# Fitting an antibody Fv to an acidic, loop-rich site

A surface that mixes carboxylates with nonpolar side chains poses a problem for a binder. Covering the nonpolar groups is favorable, but doing so can strip water from nearby charges, which then need new partners. This site on bacterial molybdopterin-guanine dinucleotide biosynthesis protein A presented such a mixture, with aspartate and glutamate among prolines, leucine and tryptophan, largely in loops.

The target sequence, possibly a single domain of the protein, was: MHRDVVQVTTVDGFKLHLRFQDGAEGEVDCSSLLSFKGVFAPLKDPAEFAKVRVNPELGTICWPNGADICPDVLYSRVTGAPLPGTH

The starting antibody Fv was: VH: EVQLVQSGAEVKKPGASVKVSCKASGYTFTTGTTHWVRQAPGQGLEWIGGITISYGRTKYRQKFQGRVTMTADTSTSTVYMELSSLRSEDTAVYYCARLYFYWSGGRWIFIIDVWGQGTLVTVSS VL: DVQVTQSPSSLSASVGDRVTITCRSSQSIDDEDGDGSLSWYLHKPGKAPQLLIYEVSTRASGVPDRFSGSGSGTDFTLTISSLQPEDFATYYCMQQYRRTRTFGQGTKVEIK

Here is the predicted structure of the unmutated complex.
């Protein structure tokens, strides 16, 4: 079963509210999750950070510049579930 | 140049499985998306499903759920579609196609733009 | 499941004719979070399908201006303003709804 993100909204600061295909939902603080380097560097600007959308082909959130976050990482942060498999 | 090159024609008996390959070049395979579409003789195009290499995401048309498996080998930039429990109705030309996506106008745009040459699979007694 | 129906199933036309093909879907592309889309493909025997129009009305790279798409919601149209010899083919609309894709049954355009 894929743990896909199906909804995202910007909350306060660099926080996102996420809802997953299985009904799980909660907030993720991207300032604690991301180092804001490389493709994530432009997202330090709150206006750019707020442009996040779900990309259904990836099953996760994406920003216009192509940055995305592994949906299993997001699910683990929201629910406390351990990351699947080896990585 | 983006290219998709498929494996050759197959002849199978009912109840067997077939595995068609689709070798990609000219784009970043590890973040890519490949869809599969078939056309039976005298019929229209029928979407089977797709695989997005990032995060191992697959989606199959409901009618194929349980009979189709899509996988990828990043070391050879190759996607595979395996269809099991073959019936005569599965006789078709099978195409792989690249889906690409980009951001425009405040939304994601999804396009199936480059297709493989097709692979004829014949299922006969 | 999404149902997509094209009209007509086939037509005969001469070079220079204006050709109109319609596509109707059971599911509006406007009913979702903006992820729905409608595209058109050309398919000739022995060849791979070729993308003509995506996002309802945007021509793919290299597609001549005589091809245009329009529509919204559940009803869409492909128009060929002046049919050329290379345009005799079967045309398909395809609707993307969420992560699934559904082709119409096709419209065969034949030379008169």
């Amino acid at each position: 079963m894929h743990r896909d993100v199906v909804q995202v909204t910007t909350v306060d600061g660099f926080k996102l509210h996420l809802r997953f295909q299985d009904g799980a939902e909660g907030e993720v603080d991207c300032s604690s999750l991301l180092s804001f380097k490389g493709v994530f560097a432009p997202l330090k600007d709150p206006a750019e950070f707020a442009k996040v959308r779900v990309n259904p082909e990836l099953g996760t959130i994406c920003w216009p510049n192509g940055a995305d976050i592994c949906p299993d990482v997001l699910y683990s942060r929201v629910t406390g579930a351990p990351l699947p498999g080896t990585h | 140049e983006v290219q998709l090159v498929q494996s050759g024609a197959e002849v199978k008996k009912p109840g067997a499985s077939v595995k068609v390959s689709c070798k990609a070049s000219g784009y970043t395979f590890t973040t890519g998306t490949t869809h599969w579409v078939r056309q039976a003789p005298g019929q229209g195009l029928e979407w089977i499903g797709g695989i997005t290499i990032s995060y191992g995401r697959t989606k199959y048309r409901q009618k194929f759920q349980g009979r189709v498996t899509m996988t990828a080998d990043t070391s050879t930039s190759t996607v595979y579609m395996e269809l099991s429990s073959l019936r005569s109705e599965d006789t078709a030309v099978y195409y792989c196609a690249r889906l690409y996506f980009y951001w425009s106008g405040g939304r994601w745009i999804f396009i199936i733009d480059v297709w493989g040459q097709g692979t004829l699979v014949t299922v006969s007694s | 499941d999404v149902q997509v129906t094209q009209s007509p199933s086939s037509l005969s036309a001469s070079v220079g004719d204006r050709v109109t093909i319609t596509c109707r879907s059971s599911q509006s592309i406007d009913d979702e979070d903006g992820d729905g889309s409608l595209s058109w493909y050309l398919h000739k025997p022995g060849k791979a399908p070729q993308l003509l129009i995506y996002e309802v009305s945007t021509r793919a790279s290299g597609v001549p201006d005589r091809f245009s798409g329009s529509g919204s919601g559940t009803d869409f149209t492909l128009t060929i303003s002046s049919l050329q010899p290379e345009d005799f083919a079967t045309y398909y609309c395809m609707q993307q709804y969420r992560r699934t894709r559904t082709f119409g049954q096709g419209t065969k355009v034949e030379i008169k």

All structures and binding outcomes described here were computational estimates, and none was measured.

Binder residues carry the prefix H: for the heavy chain or L: for the light chain, and residues without a prefix belong to the target. Numbering is sequential along each chain and follows no antibody scheme. Each variant was made from the best design so far, called the parent, and compared with it.

## The heavy chain around target Glu57 and Leu58

H:Thr52→Ile, in CDR-H2, was predicted to bind better than the starting design. Threonine had rested against the target loop at Glu57 and hydrogen-bonded to its backbone. Isoleucine gave up those contacts and lay against neighboring Leu58, while H:Thr33 picked up packing and a hydrogen bond with Glu57.

Farther away, H:Trp108 gained a hydrogen bond to the Val54 backbone. H:Tyr55 lost contact with Thr60, and the hydrogen bonds from the H:Thr58 backbone to His2 and from L:Arg99 to the Pro56 backbone disappeared. Giving Leu58 a nonpolar partner while Glu57 stayed engaged plausibly outweighed these losses. This variant became the parent.

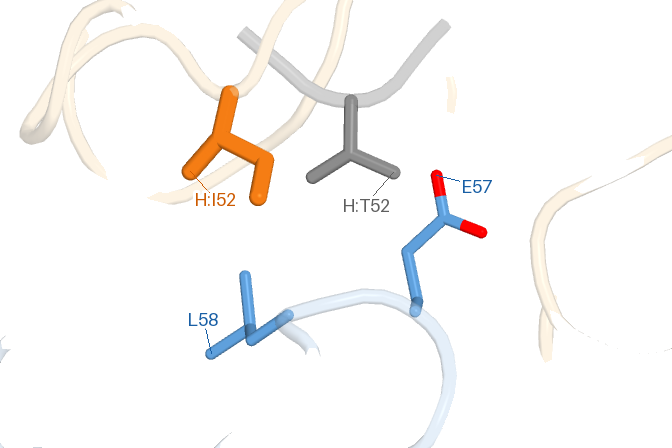
H:Thr52→Ile beside target Glu57 and Leu58, with the old side chain in gray, the new one in orange and target residues in blue. Here and below, any dashes link polar atoms that lie close in one sampled model; the text follows the consensus of the predictions, so the two can differ.

H:Ile52→Gln came out behind in the prediction. Glutamine still reached Leu58, but H:Thr33 lost its hold on Glu57, and H:Trp108 lost its hydrogen bond to the Val54 backbone. A polar amide was probably a poorer neighbor for leucine than the hydrocarbon it replaced. Isoleucine stayed.

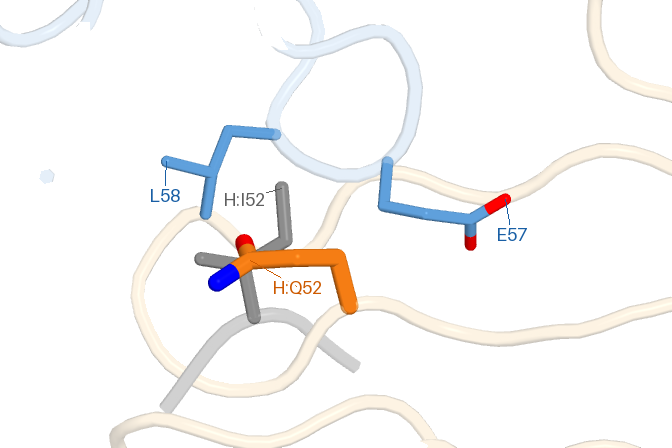
H:Ile52→Gln, shown with target Glu57 and Leu58.

In CDR-H3, H:Phe101→Asn was expected to reduce affinity sharply. The phenyl ring had lain against Leu58, whereas the shorter asparagine left that residue and only grazed Asn55. H:Tyr55 also lost its packing against Asp68, although L:Arg99 gained contact with Pro56. The replacement appeared to remove nonpolar cover from Leu58 without supplying a firm polar interaction in return, and it was dropped.

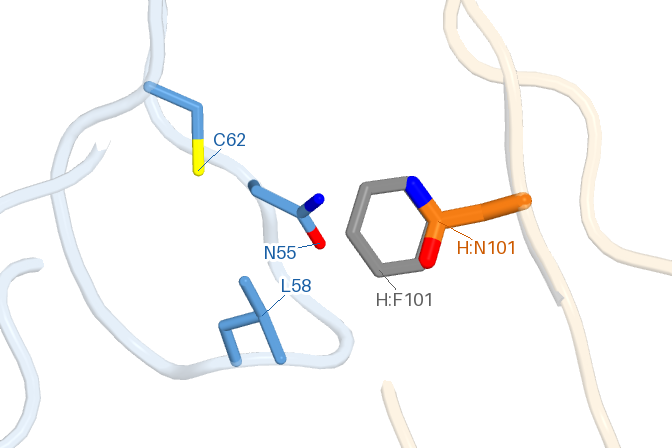
H:Phe101→Asn with target Asn55, Leu58 and Cys62.

The H:Ile52→Leu variant was expected to be a weaker binder than the parent. Both isomers touched Leu58, and nothing changed elsewhere, so the contacts did not explain the result. Isoleucine branches closer to the backbone, and its shape may simply have fitted this space better. The parent was kept.

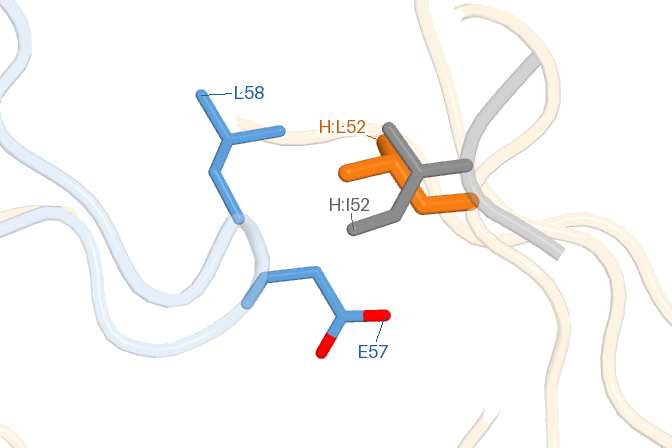
H:Ile52→Leu next to target Glu57 and Leu58.

H:Phe101→Asp was predicted to be harmful. Aspartate formed a hydrogen bond to Asn55 but abandoned Leu58. L:Arg98 gained contact with Pro56, while H:Thr33 disengaged from Glu57 and H:Tyr55 stopped packing against Asp68. The new bond apparently could not pay for the lost nonpolar contact, and an added carboxylate near an acidic loop may have carried its own cost. Phenylalanine remained.

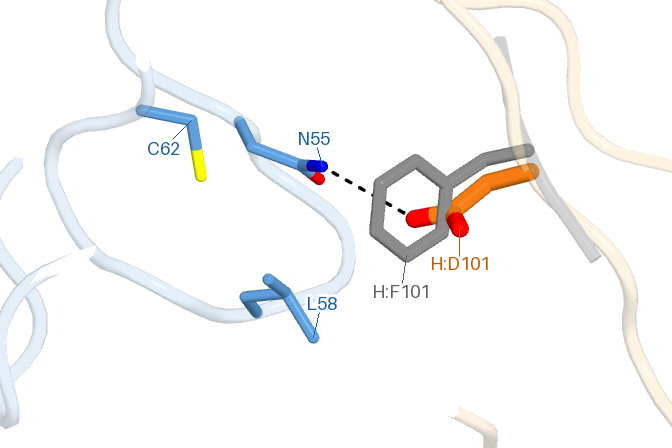
H:Phe101→Asp among target Asn55, Leu58 and Cys62.

H:Leu99→Arg, also in CDR-H3, came out far behind in the prediction. Arginine preserved leucine's contact with Glu57 and added a salt bridge to it. However, H:His35 lost its hydrogen bond to that glutamate, H:Thr33 no longer packed against it, and H:Tyr55 lost a hydrogen bond to the Cys70 backbone.

Glu57 already had polar partners, including a positive charge from L:Arg101. Another long, charged side chain probably crowded that arrangement, so that the new salt bridge cost more than it returned. The replacement was discarded.

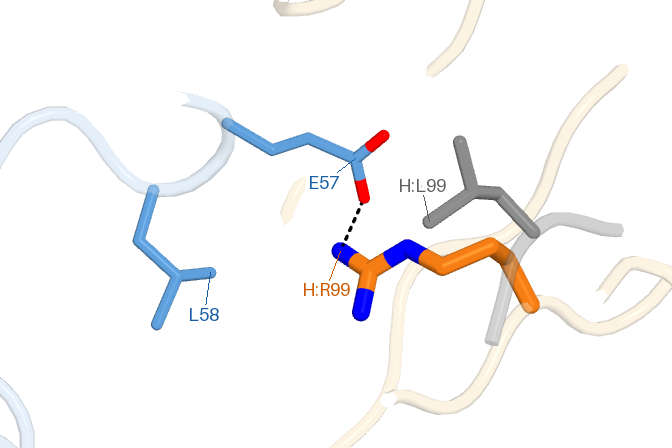
H:Leu99→Arg in a close-up with target Glu57 and Leu58.

With H:Phe101→Thr, the design was predicted to bind worse. Like aspartate, threonine exchanged the Leu58 contact for a hydrogen bond to Asn55. Other CDR-H3 contacts shifted too: H:Trp108 gained Arg53, Val54 and Pro56 but lost Trp63, H:Trp103 left Pro64, and H:Phe110 left Asn55. Asparagine, aspartate and threonine had all lost touch with Leu58, which suggested a shared cause for their outcomes. The parent again stood.

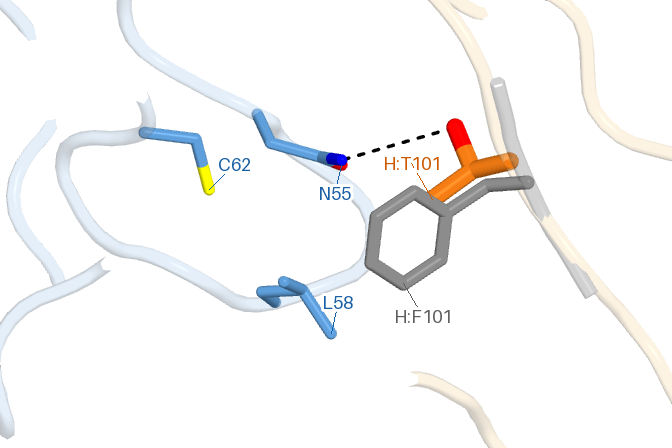
H:Phe101→Thr, with target Asn55, Leu58 and Cys62 drawn.

H:Ile52→Ser was expected to reduce affinity. The small serine only brushed Glu57 and Leu58. H:Thr33 lost its packing and hydrogen bond with Glu57, and H:Tyr55 lost its bond to the Cys70 backbone, while L:Arg99 gained contact with Pro56. Considered alongside threonine, glutamine and leucine, this result suggested that the position needed both nonpolar bulk and a particular shape. Isoleucine was retained.

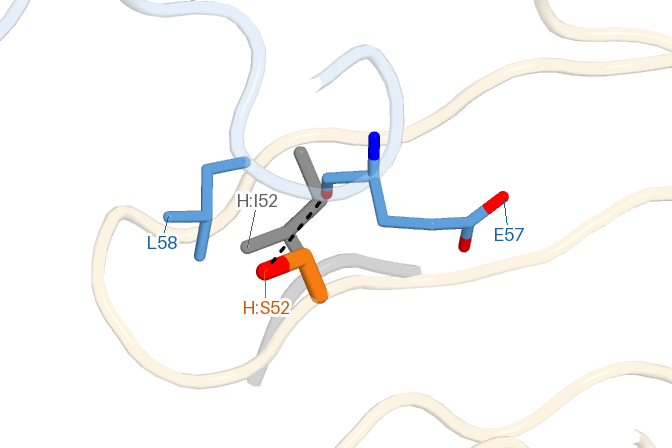
H:Ile52→Ser near target Glu57 and Leu58, with the old binder superimposed on the new pose.

## The heavy chain near target Asp68 and Asn55

H:Ser54→Lys, in CDR-H2, was expected to enhance affinity. Serine had made no consistent contact with the target, whereas the longer lysine reached the loop residue Asp68 and formed a salt bridge. Unlike arginine at H:99, this positive charge found an acidic partner without displacing other contacts, which likely accounted for the different outcome. The replacement was carried forward alongside H:Ile52.

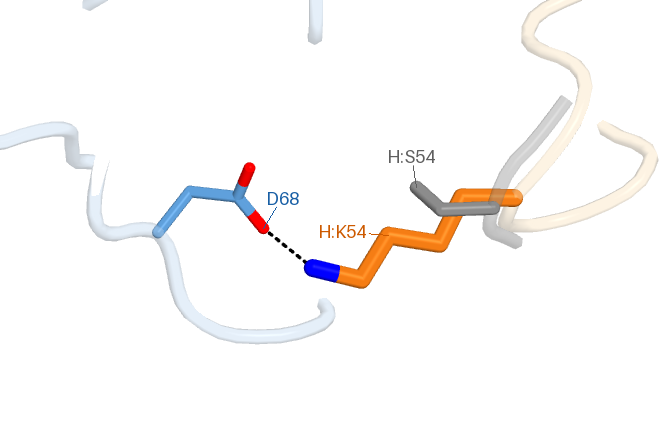
H:Ser54→Lys and target Asp68.

H:Phe110→Asn, in CDR-H3, came out ahead in the prediction. The ring had lain across Asn55, Pro56 and Glu57, where a target strand runs into a loop. Asparagine kept the Glu57 contact, let go of Pro56 and hydrogen-bonded to Asn55. H:Trp108 also gained a hydrogen bond to the backbone of Cys62.

An amide may have suited this largely polar patch better than a phenyl ring, and its smaller size may have let the nearby tryptophan settle. The same exchange had been very costly at H:101, where the ring's partner was a leucine. The variant carrying H:Asn110 became the parent.

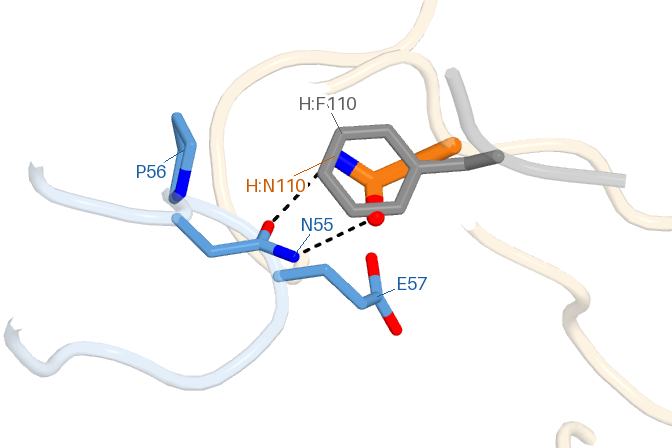
H:Phe110→Asn alongside target Asn55, Pro56 and Glu57.

## The light-chain loops and CDR-H3

In CDR-L3, L:Arg98→Lys was predicted to be harmful. Arginine had touched both Val6 and Pro56, but lysine touched only Pro56. Since the charge was conserved, the difference probably lay in reach and shape, with arginine's broad, flat end covering more of this nonpolar patch. The parent kept arginine.

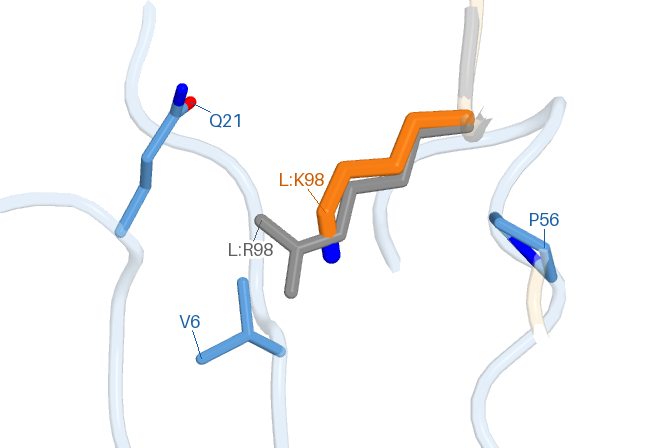
L:Arg98→Lys with target Val6, Gln21 and Pro56.

H:Phe101→Met left predicted binding about the same. Methionine maintained the contact with Leu58, and the only loss elsewhere was between H:Trp108 and Trp63. In light of the short polar replacements tried here, this suggested that a nonpolar side chain long enough to reach Leu58 mattered more than an aromatic ring. With no clear gain, methionine was not adopted.

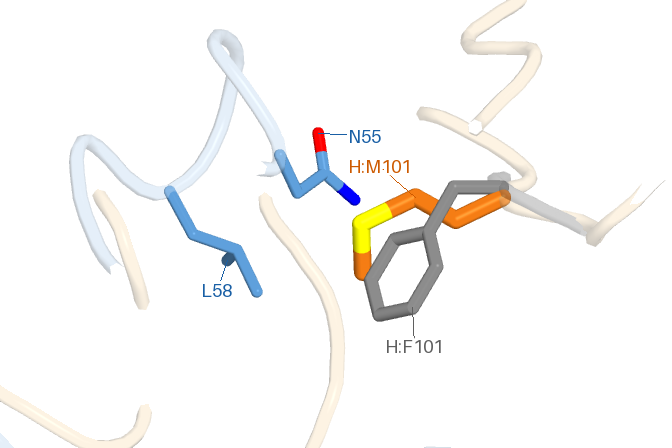
H:Phe101→Met beside target Asn55 and Leu58.

L:Asp35→Tyr, in CDR-L1, came out roughly level with the parent in the prediction. Aspartate had contacted only Pro56. Tyrosine kept that contact, extended across the strand residues Val6 and Val54, and hydrogen-bonded to the Val6 backbone. The contacts did not reveal why this broader footprint brought no benefit, and aspartate stayed.

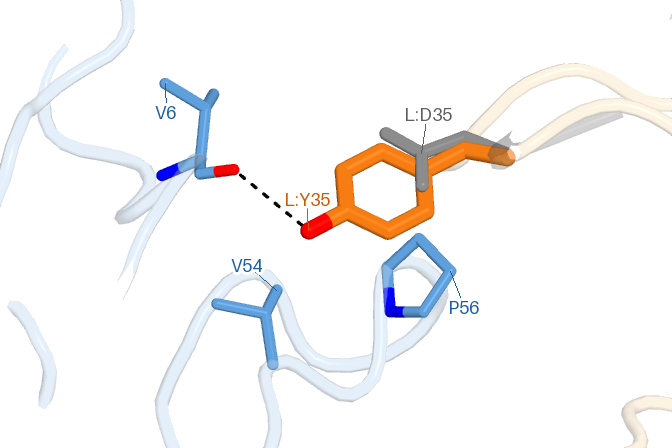
L:Asp35→Tyr, shown with target Val6, Val54 and Pro56.

Back in CDR-H3, H:Trp103→Phe was predicted to be harmless but no improvement. The smaller ring rested against Arg53 and Pro64, just as tryptophan had. A phenyl group seemed sufficient for this surface, with little apparent need for the indole's extra area or its hydrogen-bond donor. The parent was unchanged.

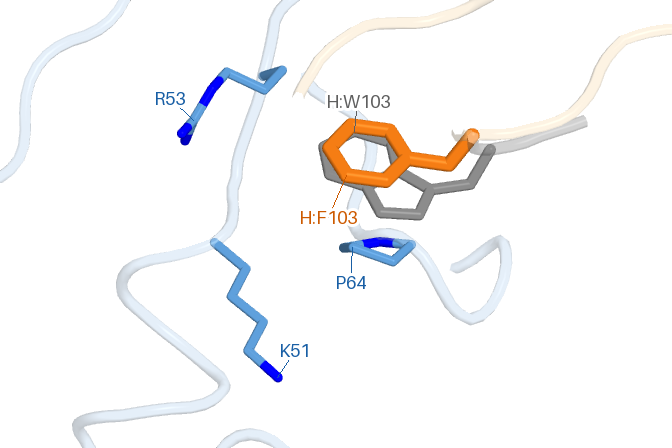
H:Trp103→Phe near target Lys51, Arg53 and Pro64.

Little change in affinity was expected from H:Leu99→Met. Methionine lay against Glu57 as leucine had, and the surrounding contacts survived. This fitted the idea that an uncharged side chain of moderate size could sit beside the glutamate without disturbing its partners, as arginine had not managed to do. Leucine was kept.

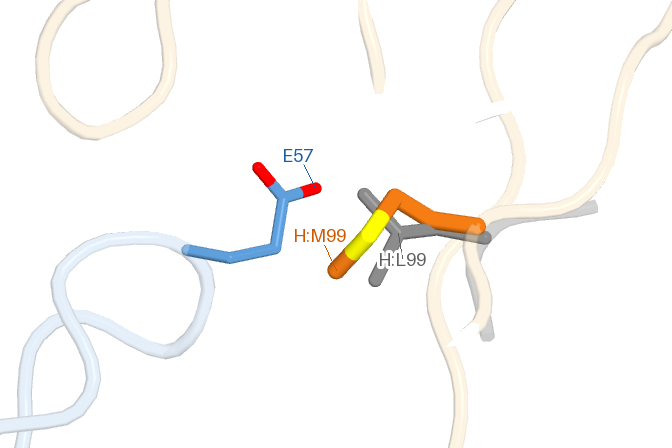
H:Leu99→Met next to target Glu57.

The L:Asp35→Phe variant was predicted to bind about as well as the parent. Phenylalanine spread from Pro56 onto Val6 and Val54, like tyrosine but without the backbone hydrogen bond. Neither ring improved on aspartate, so the position seemed tolerant of quite different chemistry. This replacement was also set aside.

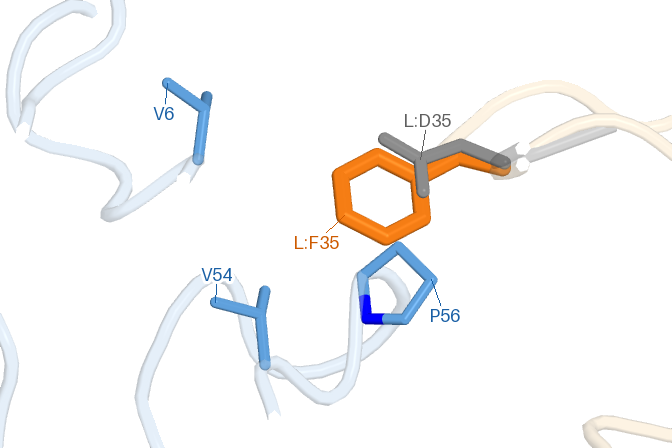
L:Asp35→Phe, with target Val6, Val54 and Pro56 drawn.

## CDR-H2 beside target Pro71 and Asp72

H:Arg57→Tyr was expected to leave affinity much as it was. Arginine had formed salt bridges with Asp4 and Asp72 while leaning against Pro71 in a target helix. Tyrosine retained Pro71, hydrogen-bonded to Asp72, and made close contact with His2, Asp72 and His87. The wider packing and the hydrogen bond may have roughly balanced the lost charge pairing. Arginine remained in the parent.

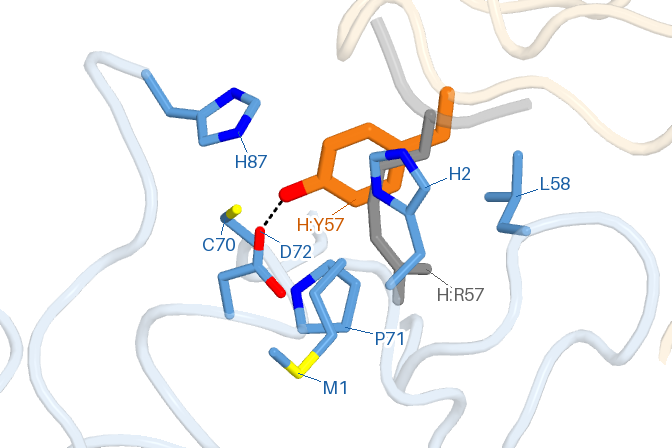
H:Arg57→Tyr among target residues including His2, Pro71, Asp72 and His87.

## The interface as a whole

The best design combined H:Thr52→Ile, H:Ser54→Lys and H:Phe110→Asn, and it was predicted to bind far better than the starting Fv. Its interface was modelled with confidence.

Its sequence was: VH: EVQLVQSGAEVKKPGASVKVSCKASGYTFTTGTTHWVRQAPGQGLEWIGGIIIKYGRTKYRQKFQGRVTMTADTSTSTVYMELSSLRSEDTAVYYCARLYFYWSGGRWINIIDVWGQGTLVTVSS VL: DVQVTQSPSSLSASVGDRVTITCRSSQSIDDEDGDGSLSWYLHKPGKAPQLLIYEVSTRASGVPDRFSGSGSGTDFTLTISSLQPEDFATYYCMQQYRRTRTFGQGTKVEIK

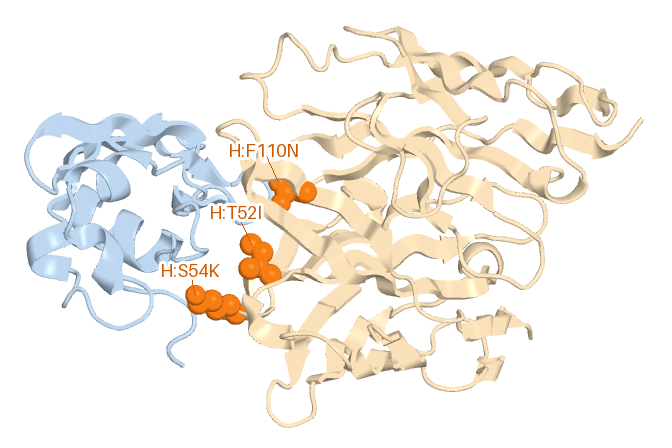
The whole final complex, with the target in pale blue, the binder in pale orange and the side chains that differ from the start as orange spheres.

The predictions favored nonpolar cover for target Leu58. At H:52 this meant isoleucine, which outperformed even leucine. At H:101 either phenylalanine or methionine served, and short polar side chains were the ones to avoid.

Neighboring Glu57 was held by hydrogen bonds from H:Thr33 and H:His35 and a salt bridge from L:Arg101. Around that network, the predictions favored leucine or methionine over arginine at H:99, and an asparagine at H:110 that could hydrogen-bond to Asn55. Added positive charge was favored at H:54, where lysine reached Asp68 without disrupting anything else.

H:Tyr55 covered Asp68, Cys70 and Pro71, and H:Trp108 covered Asn55 and the stretch from Cys62 to Pro64, although neither was tested by replacement. Arginine was preferred to lysine at L:98, against Val6 and Pro56. There was more freedom at H:103 (tryptophan or phenylalanine), H:57 (arginine or tyrosine) and L:35 (aspartate, tyrosine or phenylalanine), and a larger footprint alone did not ensure a gain. Overall, the predictions favored new polar interactions that left Leu58 covered and the partners of Glu57 in place, and disfavored those made at the expense of either.